# Mutating a helical minibinder against a DUF2240 protein

The target is a DUF2240 family protein from Methanococcoides, or possibly one domain of it.

Target sequence: MMDELSLVVVSPFKKSATSSLSIKDFEFSLSFDLKWMSPAQASKVRDQAIMSSLLKIDGGMLVLNMDADAIDVPAGFKPSADLFREKGNIEKIMDLLVTNGGISKKEVVSRINVKQDSLSGLVDAEVAAVLVAHEMGCDAGDLFDEIYQRVSGISD

Starting binder, 86 residues: MDKEEIEKLYKNIQFKFGEVNEPLKELLEKNKETKEVVEEFREMVTSALKKAEKFKDEGDIKGLKRRLKLLELLFFLVLSIIKKAQ

Here is the predicted structure of the unmutated complex.
């Protein structure tokens, strides 16, 4: 089974035939060489890869923490537009509610589900999470702005 | 610094909700299931407006801007309800 993040992360290292890249070279490969994403998105992929233990930081270098030979990147592979959008925002909002709201992740999921049910499924989980954050007095900051742009852009 | 811009945003939001008020009243009369959803949205809007007015009176510009942004999100959600009911 090939995970999309694993395919994205391994590609710069397979292309350079190395297990170690500087942060700049890794991000440049994803953005300017492969043209898969913006430089800002490449930085987010780096952070996700480290958090997922796909990469390690060693001496200011990114070191591949998986077997590149076991992963075959399909010809013509390109990351989907959804790579960052749903995984990052909903999990970030849920973590915020746990930290600032002082409730368990199980309780956060429950409140999001209840909010969706009360609105008859007219909102997705990310929007419901923002509404729950509002009820709890939690500041979602930049995450709110990202979700707002998605919702307002949908209505064109 | 941003106080005049925030006042314009606040008035624009109030105008927008005024524009959808009659379609929402019609929906409340036609369908019990729609009524419950509309009442939930109206409660959220009312609560957000009260908190926005409180932040405005306290001079908390950061809190006010967040509540006004929330009201704009609620406006787009209300439009979605009206669109689906048609």
């Amino acid at each position: 089974m090939m995970d999309e993040l694993s395919l994205v992360v391994v590609s710069p290292f397979k292309k350079s035939a190395t297990s170690s890249l500087s942060i700049k070279d890794f991000e440049f490969s994803l953005s300017f060489d492969l043209k898969w994403m913006s430089p800002a998105q490449a930085s987010k992929v780096r952070d996700q890869a480290i958090m997922s233990s796909l990469l390690k930081i060693d001496g200011g270098m990114l070191v591949l923490n998986m077997d590149a030979d076991a992963i075959d990147v399909p010809a013509g592979f390109k990351p989907s537009a959804d790579l960052f959008r749903e995984k990052g925002n909903i999990e970030k909002i849920m973590d915020l509610l746990v930290t600032n709201g002082g409730i368990s992740k199980k309780e956060v999921v429950s409140r999001i589900n209840v909010k969706q049910d009360s609105l008859s499924g007219l909102v997705d989980a990310e929007v419901a999470a923002v509404l729950v954050a509002h009820e709890m007095g939690c500041d979602a900051g930049d995450l709110f702005d990202e979700i707002y742009q998605r919702v307002s852009g949908i209505s064109d | 610094m941003d106080k005049e811009e925030i006042e314009k945003l606040y008035k624009n939001i109030q105008f927008k909700f005024g524009e959808v008020n009659e379609p929402l009243k019609e929906l409340l009369e036609k369908n019990k299931e729609t009524k419950e959803v509309v009442e939930e949205f109206r409660e959220m809007v009312t609560s957000a407006l009260k908190k926005a007015e409180k932040f405005k009176d306290e001079g908390d510009i950061k809190g006010l801007k967040r509540r006004l942004k929330l009201l704009e999100l609620l406006f787009f959600l209300v439009l979605s309800i009206i669109k689906k009911a048609q």

The site is mostly helical. Target residues L119, L122, V123, V127, V130, L131, F144, I147, Y148 and V151 form a nonpolar surface, accompanied by the polar K115, H134, E135, D139 and D145. The binder faces it with helices 2 and 3. All structures and binding outcomes here are computed predictions, not assay measurements.

Each candidate is built from, and compared with, the best design so far. Mutated positions always belong to the binder, and their contact partners to the target.

## V37T, R66P, K69N and L70W

V37 grazes the stretch around L119, R66 pairs with D139, K69 pairs with D145, and L70 rests on H134 and F144. The candidate scores far below the starting design and has no reliable pose. Proline probably strains helix 3, and both salt bridges lose their positive partner, but these effects cannot be separated.

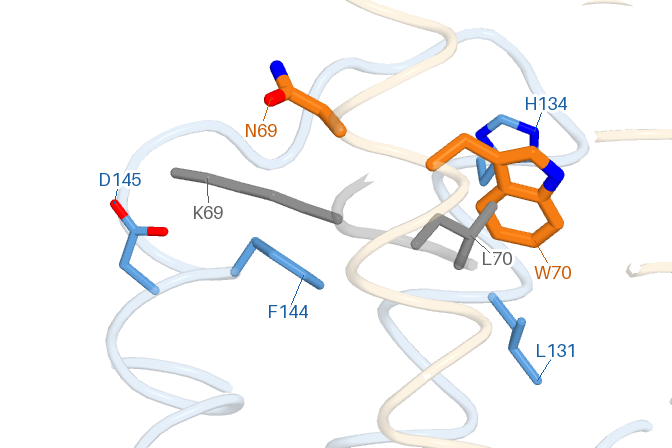
L70W and K69N near target L131, H134, F144 and D145, with old side chains gray, new ones orange and target residues blue. These views use one predicted model apiece and draw its polar contacts as dashes; the text counts only contacts that most of the models share.

## R67H, E72A, L73M and F76L

R67 and E72 hydrogen-bond to H134 and Y148, respectively. L73 touches F144 and V151, while F76 lies against Y148 and S152. Together the mutations are predicted to be damaging. The binder's placement is too uncertain to say which is responsible.

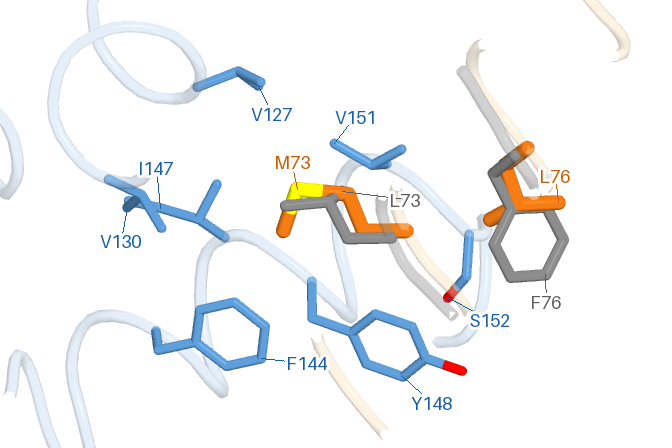
L73M and F76L beside target F144, Y148, V151 and S152.

## A48K, R66Y, E72Q and I81Q

A48 brushes H134, R66 pairs with D139, E72 bonds to Y148, and I81 covers L122. This candidate is expected to be a much weaker binder, again without a dependable pose. Giving up both a charge pair and a nonpolar contact may contribute.

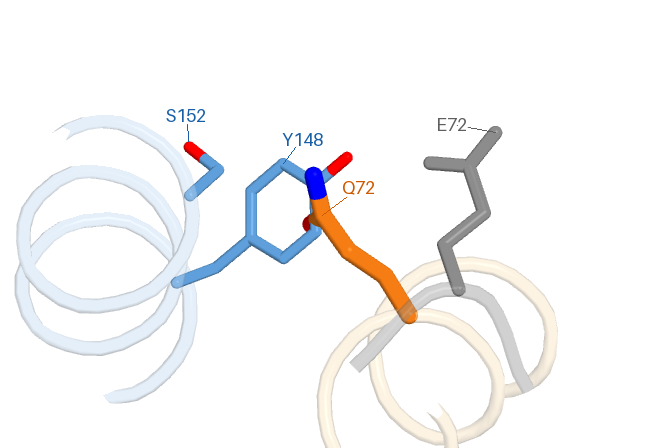
E72Q, overlaid on the starting design's pose, with target Y148 and S152.

## F76H

F76 sets its ring against Y148 and S152. With histidine there, the candidate scores far above the starting design and becomes the best design so far. H76 keeps both contacts and adds a hydrogen bond to Y148, while binder V37 gains contact with L122 and binder L77 with V151. A smaller, polar ring plausibly suits these hydroxyl-bearing neighbors and lets the helices seat better.

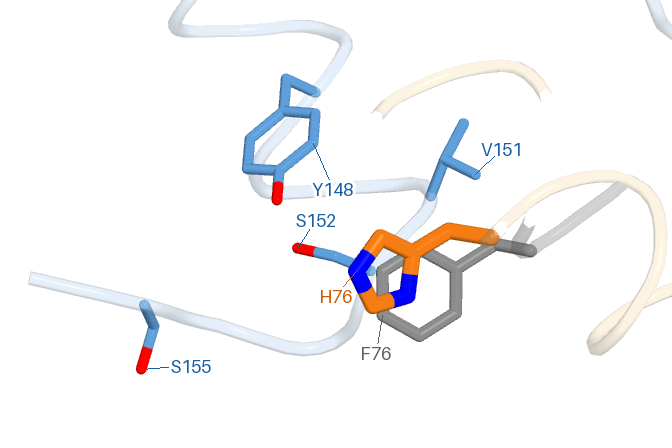
F76H among target Y148, V151, S152 and S155.

## E36K

E36 only skims S118. The charge reversal is predicted to be tolerated, with essentially no change, and is not kept. K36 leans on S118 and bonds to the D117 backbone, while binder H76 loses its hydrogen bond to Y148. The gain and loss may cancel, or neither may matter much.

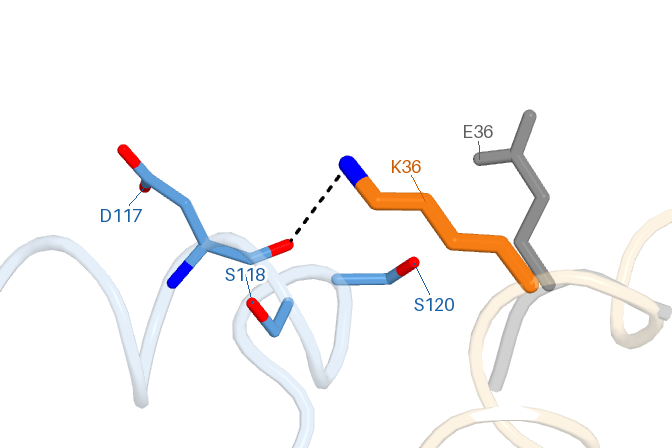
E36K next to target D117, S118 and S120.

## E36G, V37E, K51D and H76I

E36 lies at the edge of S118, V37 sits on L119 and L122, K51 bonds to the E135 backbone, and H76 bonds to Y148. The combination scores below the best design so far. G36 and D51 make no lasting contact, E37 bonds to S120, and I76 touches Y148, V151 and S152 but cannot offer a side-chain hydrogen bond. Placing a charge against leucines, or glycine in a helix, could also be costly.

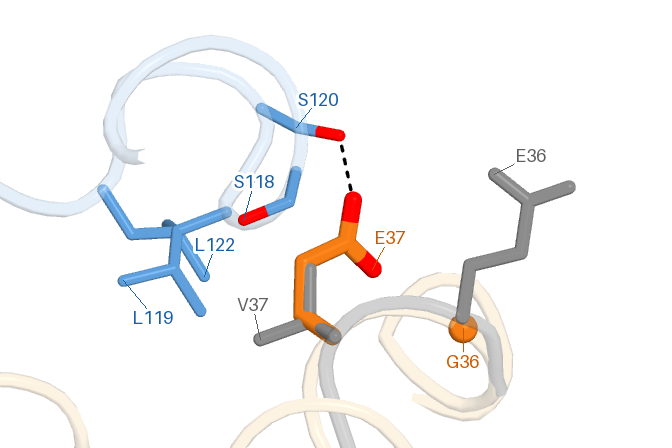
V37E and E36G by target S118, L119, S120 and L122.

## L70F

L70 now rests on H134. Phenylalanine is predicted to be tolerated, scoring about the same, so leucine stays for now. The ring also reaches L131, but that extra contact brings no evident benefit by itself.

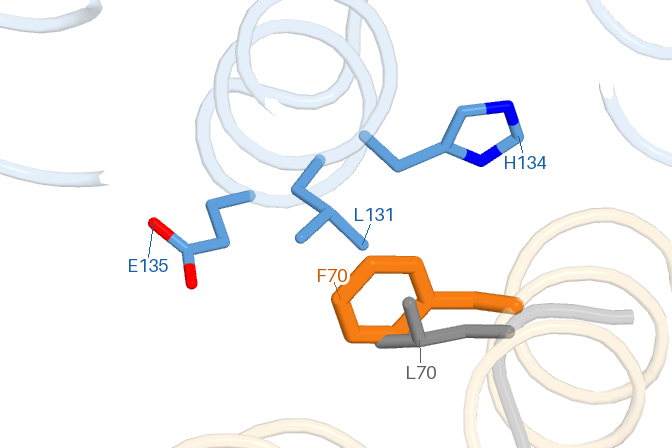
L70F against target L131, H134 and E135.

## K51N, K65R, L70F and L73F

K51 bonds to the E135 backbone, K65 has no stable partner, L70 touches H134, and L73 meets F144, Y148 and V151. The candidate is expected to be a stronger binder, and all four mutations carry forward.

N51 and R65 make no steady contact, and F70 again spans L131 and H134. F73 keeps leucine's partners and extends to V127, V130 and I147. Fuller filling of this hydrophobic pocket is the likeliest explanation, though L73F is not tested alone. Binder H76 loses its hydrogen bond to Y148, so that bond appears dispensable.

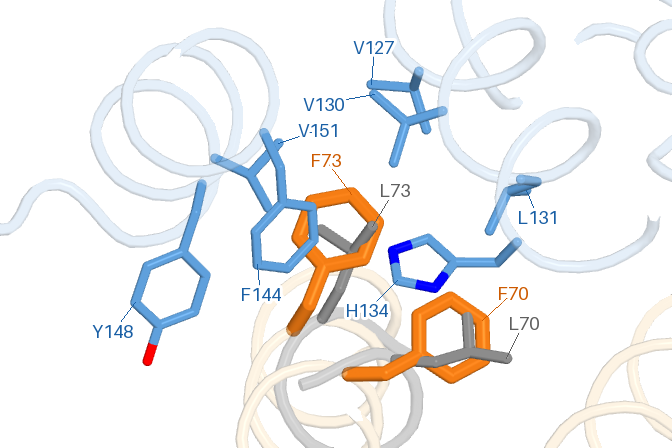
L73F and L70F with target V127, V130, L131, H134, F144, Y148 and V151.

## E36K, M44Q and E72M

E36 has no regular contact here, M44 lies across L119 and L131, and E72 just reaches Y148. The set is predicted to be very damaging. K36 and M72 hardly engage the target, and Q44 trades its leucine contacts for a hydrogen bond to E135. Binder V37, R66 and F73 each lose a contact too, suggesting a wider disturbance.

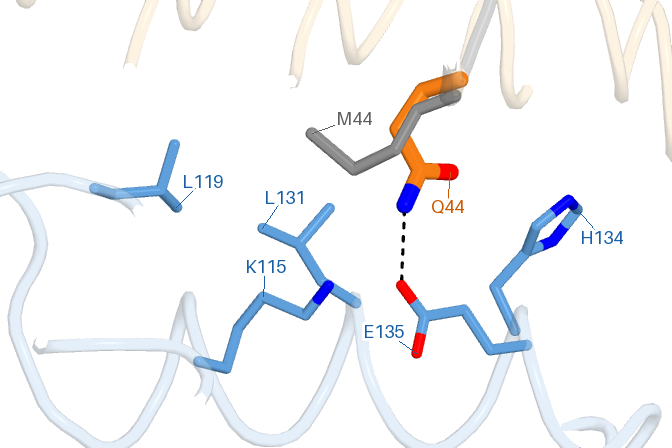
M44Q amid target K115, L119, L131, H134 and E135.

## E40W, F70E, E72K and F73L

E40 forms a salt bridge with K115, F70 covers L131 and H134, E72 grazes Y148, and F73 fills the pocket. The result scores far below the best design so far, and no trustworthy complex emerges. Removing the salt bridge and both rings together probably strips away too much support.

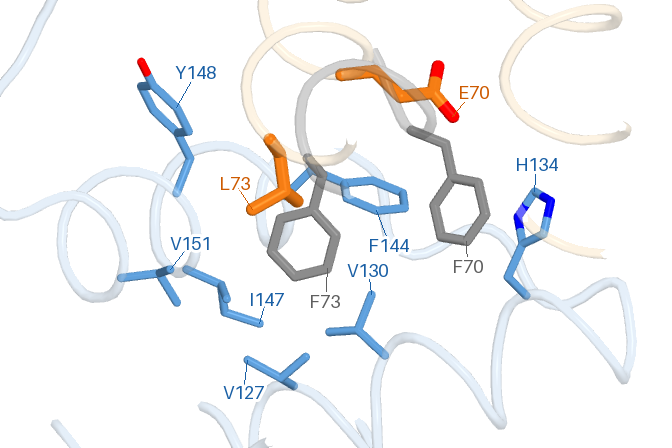
F73L and F70E near target V127, V130, H134, F144 and Y148.

## E40K

Besides pairing with K115, E40 touches S118 and L119 and sits near the like-charged E135. Lysine is expected to make a much weaker binder. K40 retains only L119, and new hydrogen bonds from binder E72, K83 and K84 do not compensate. The charge of K115 seems to matter more here than that of E135, since the mutation turns attraction to K115 into likely repulsion.

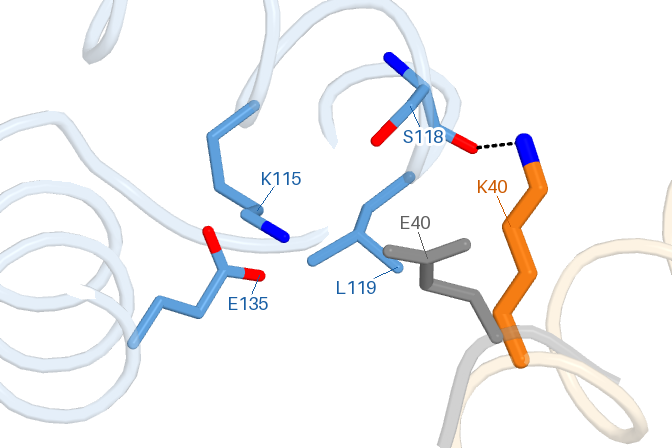
E40K facing target K115, S118, L119 and E135.

## M44Q

M44 bridges L119 and L131. Glutamine on its own is predicted to be damaging. Q44 again bonds to E135 and leaves both leucines, so an exposed hydrogen bond seems a poor exchange for hydrophobic burial. The drop is smaller than with E36K and E72M included, implying that they add harm in that combination.

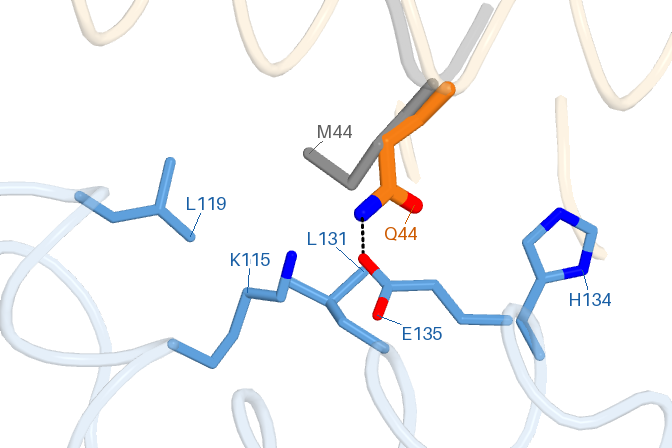
M44Q with target L119, L131 and E135.

## I6V, N12E and R67E

I6 and N12, on helix 1, have no steady target partners, while R67 hydrogen-bonds to H134. The trio is predicted to be advantageous and joins the best design so far. V6 and E12 remain off the interface, whereas E67 both bonds to H134 and lies against it. A carboxylate is a natural partner for histidine, although the helix 1 changes may share the credit.

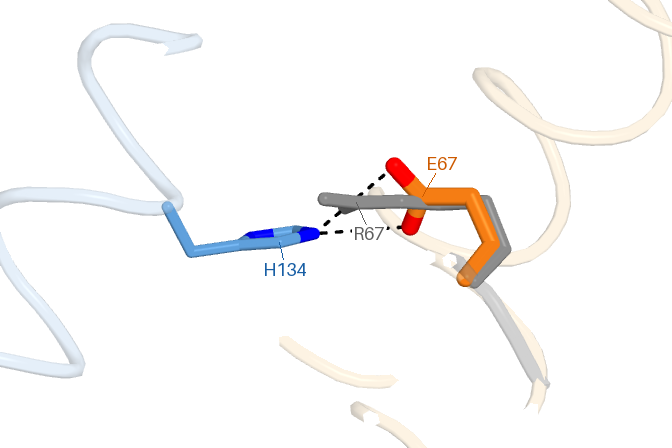
R67E beside target H134.

## V37F, E67L and F70T

V37 contacts L119 and L122, E67 bonds to H134, and F70 spans L131 and H134. This candidate scores far below the best design so far. F37 keeps both leucines and gains a backbone hydrogen bond to S120, L67 disengages, and T70 bonds to H134 but leaves L131. Binder E40 also loses K115 and L119, perhaps because the bulkier F37 displaces helix 2.

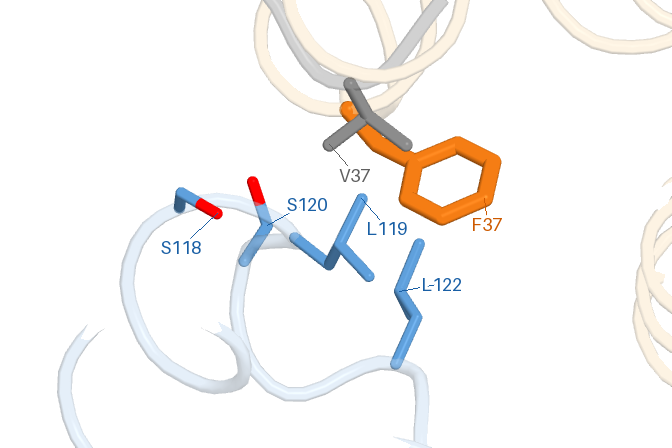
V37F against target S118, L119, S120 and L122.

## V37P, F41M and E67K

V37 and F41 share L119, with V37 also on L122, and E67 holds H134. A weaker binder is expected from these mutations. P37 keeps its neighbors, but M41 and K67 make only glancing contact, and binder K69 and F73 come away from F144. Looser packing on both helices, or distortion by proline, could explain the decline.

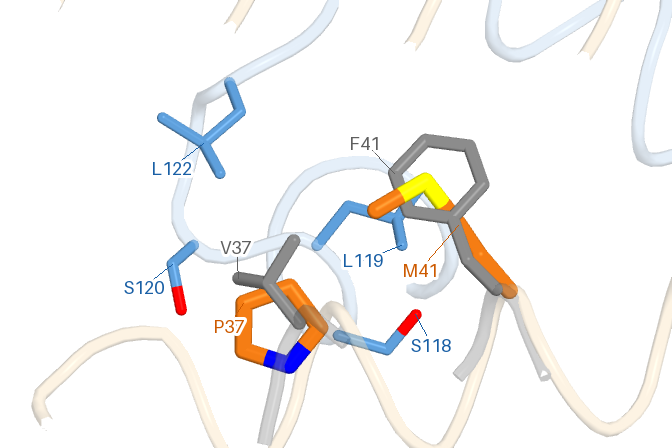
V37P and F41M near target S118, L119, S120 and L122.

## E36K, F70D and L77A

E36 has no lasting partner, F70 lies on L131 and H134, and L77 meets V123, V127 and V151. The prediction is severely damaging, with no well-defined pose. Since E36K alone was tolerated earlier, suspicion falls on the charge placed beside L131 and the gap alanine would leave among the valines.

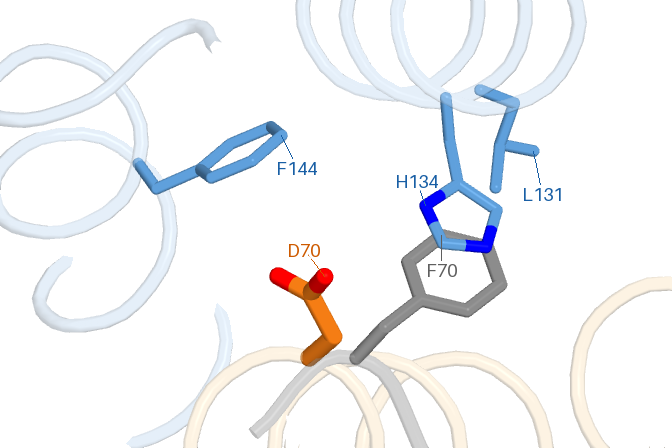
F70D by target L131, H134 and F144.

## F75W

F75 makes no steady contact with the target. With tryptophan, the candidate scores below the best design so far. W75 does not engage the target either, so the contacts leave this result unexplained.

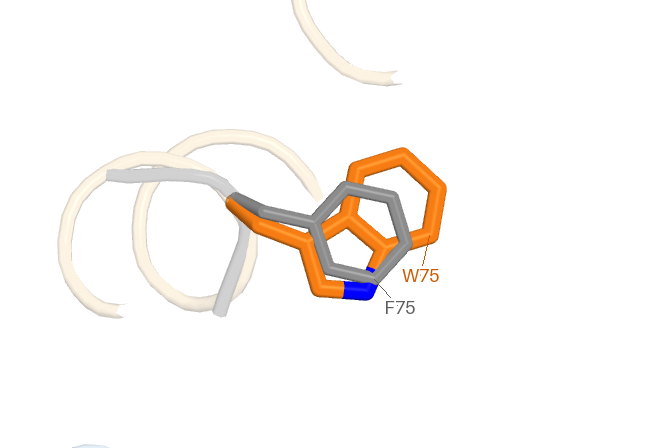
F75W, with no target residue close enough to draw.

## F41L, K69N and L77F

F41 touches L119, K69 pairs with D145 while lying along F144 and Y148, and L77 sits among the valines. The candidate is expected to be a far weaker binder. L41 keeps L119, but N69 gives up the salt bridge and most of its packing. F77 loses V127, and binder F73 loses V130 and I147, suggesting that another ring crowds the pocket.

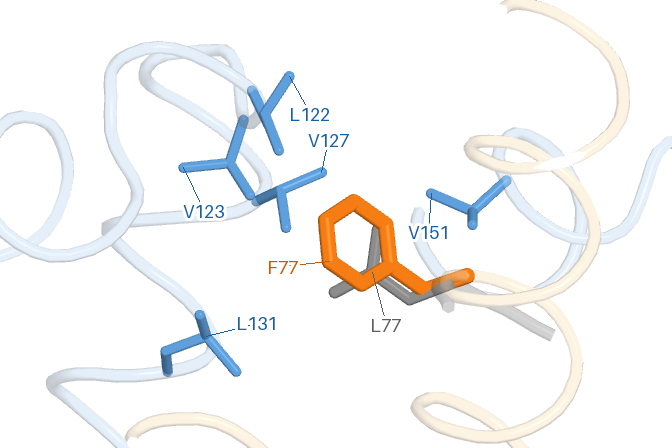
L77F among target L122, V123, V127, L131 and V151.

## The resulting design

The best design overall carries I6V, N12E, K51N, K65R, R67E, L70F, L73F and F76H. It scores far above the start, and its interface is predicted with confidence.

Final sequence: MDKEEVEKLYKEIQFKFGEVNEPLKELLEKNKETKEVVEEFREMVTSALKNAEKFKDEGDIKGLRRELKFLEFLFHLVLSIIKKAQ

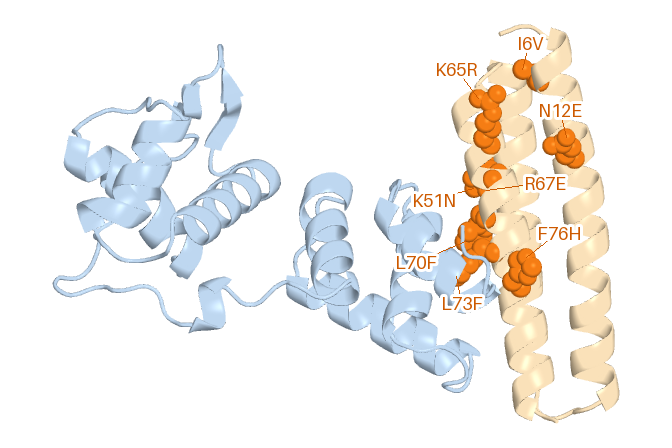
The final complex, target pale blue and binder pale orange, with side chains that differ from the start as orange spheres.

## What this target wants

The predictions favor a hydrophobic center with matched polar residues around it. On binder helix 3, that means phenylalanine at 73 in the pocket lined by target V127, V130, F144, I147, Y148 and V151, with leucine at 77 beside it and leucine or phenylalanine at 70. On helix 2, binder V37, F41 and M44 cover target L119, with M44 also reaching L131.

At the rim, the predictions favor binder H76 against target Y148 and S152, and an acid at binder position 40 opposite target K115. Single mutations support both choices, as they do methionine at 44. Binder E67 at target H134 and binder K69 at target D145 rest on less direct evidence, from combined mutations.

They disfavor reversing the charge at 40 and exchanging nonpolar packing at 44 for a hydrogen bond. More tentatively, avoid acids at 70, proline in the contact helices, extra bulk at 37 or 77, and alanine at 77. An added contact does not by itself improve predicted binding, and even a position off the interface, such as 75, can be costly to change.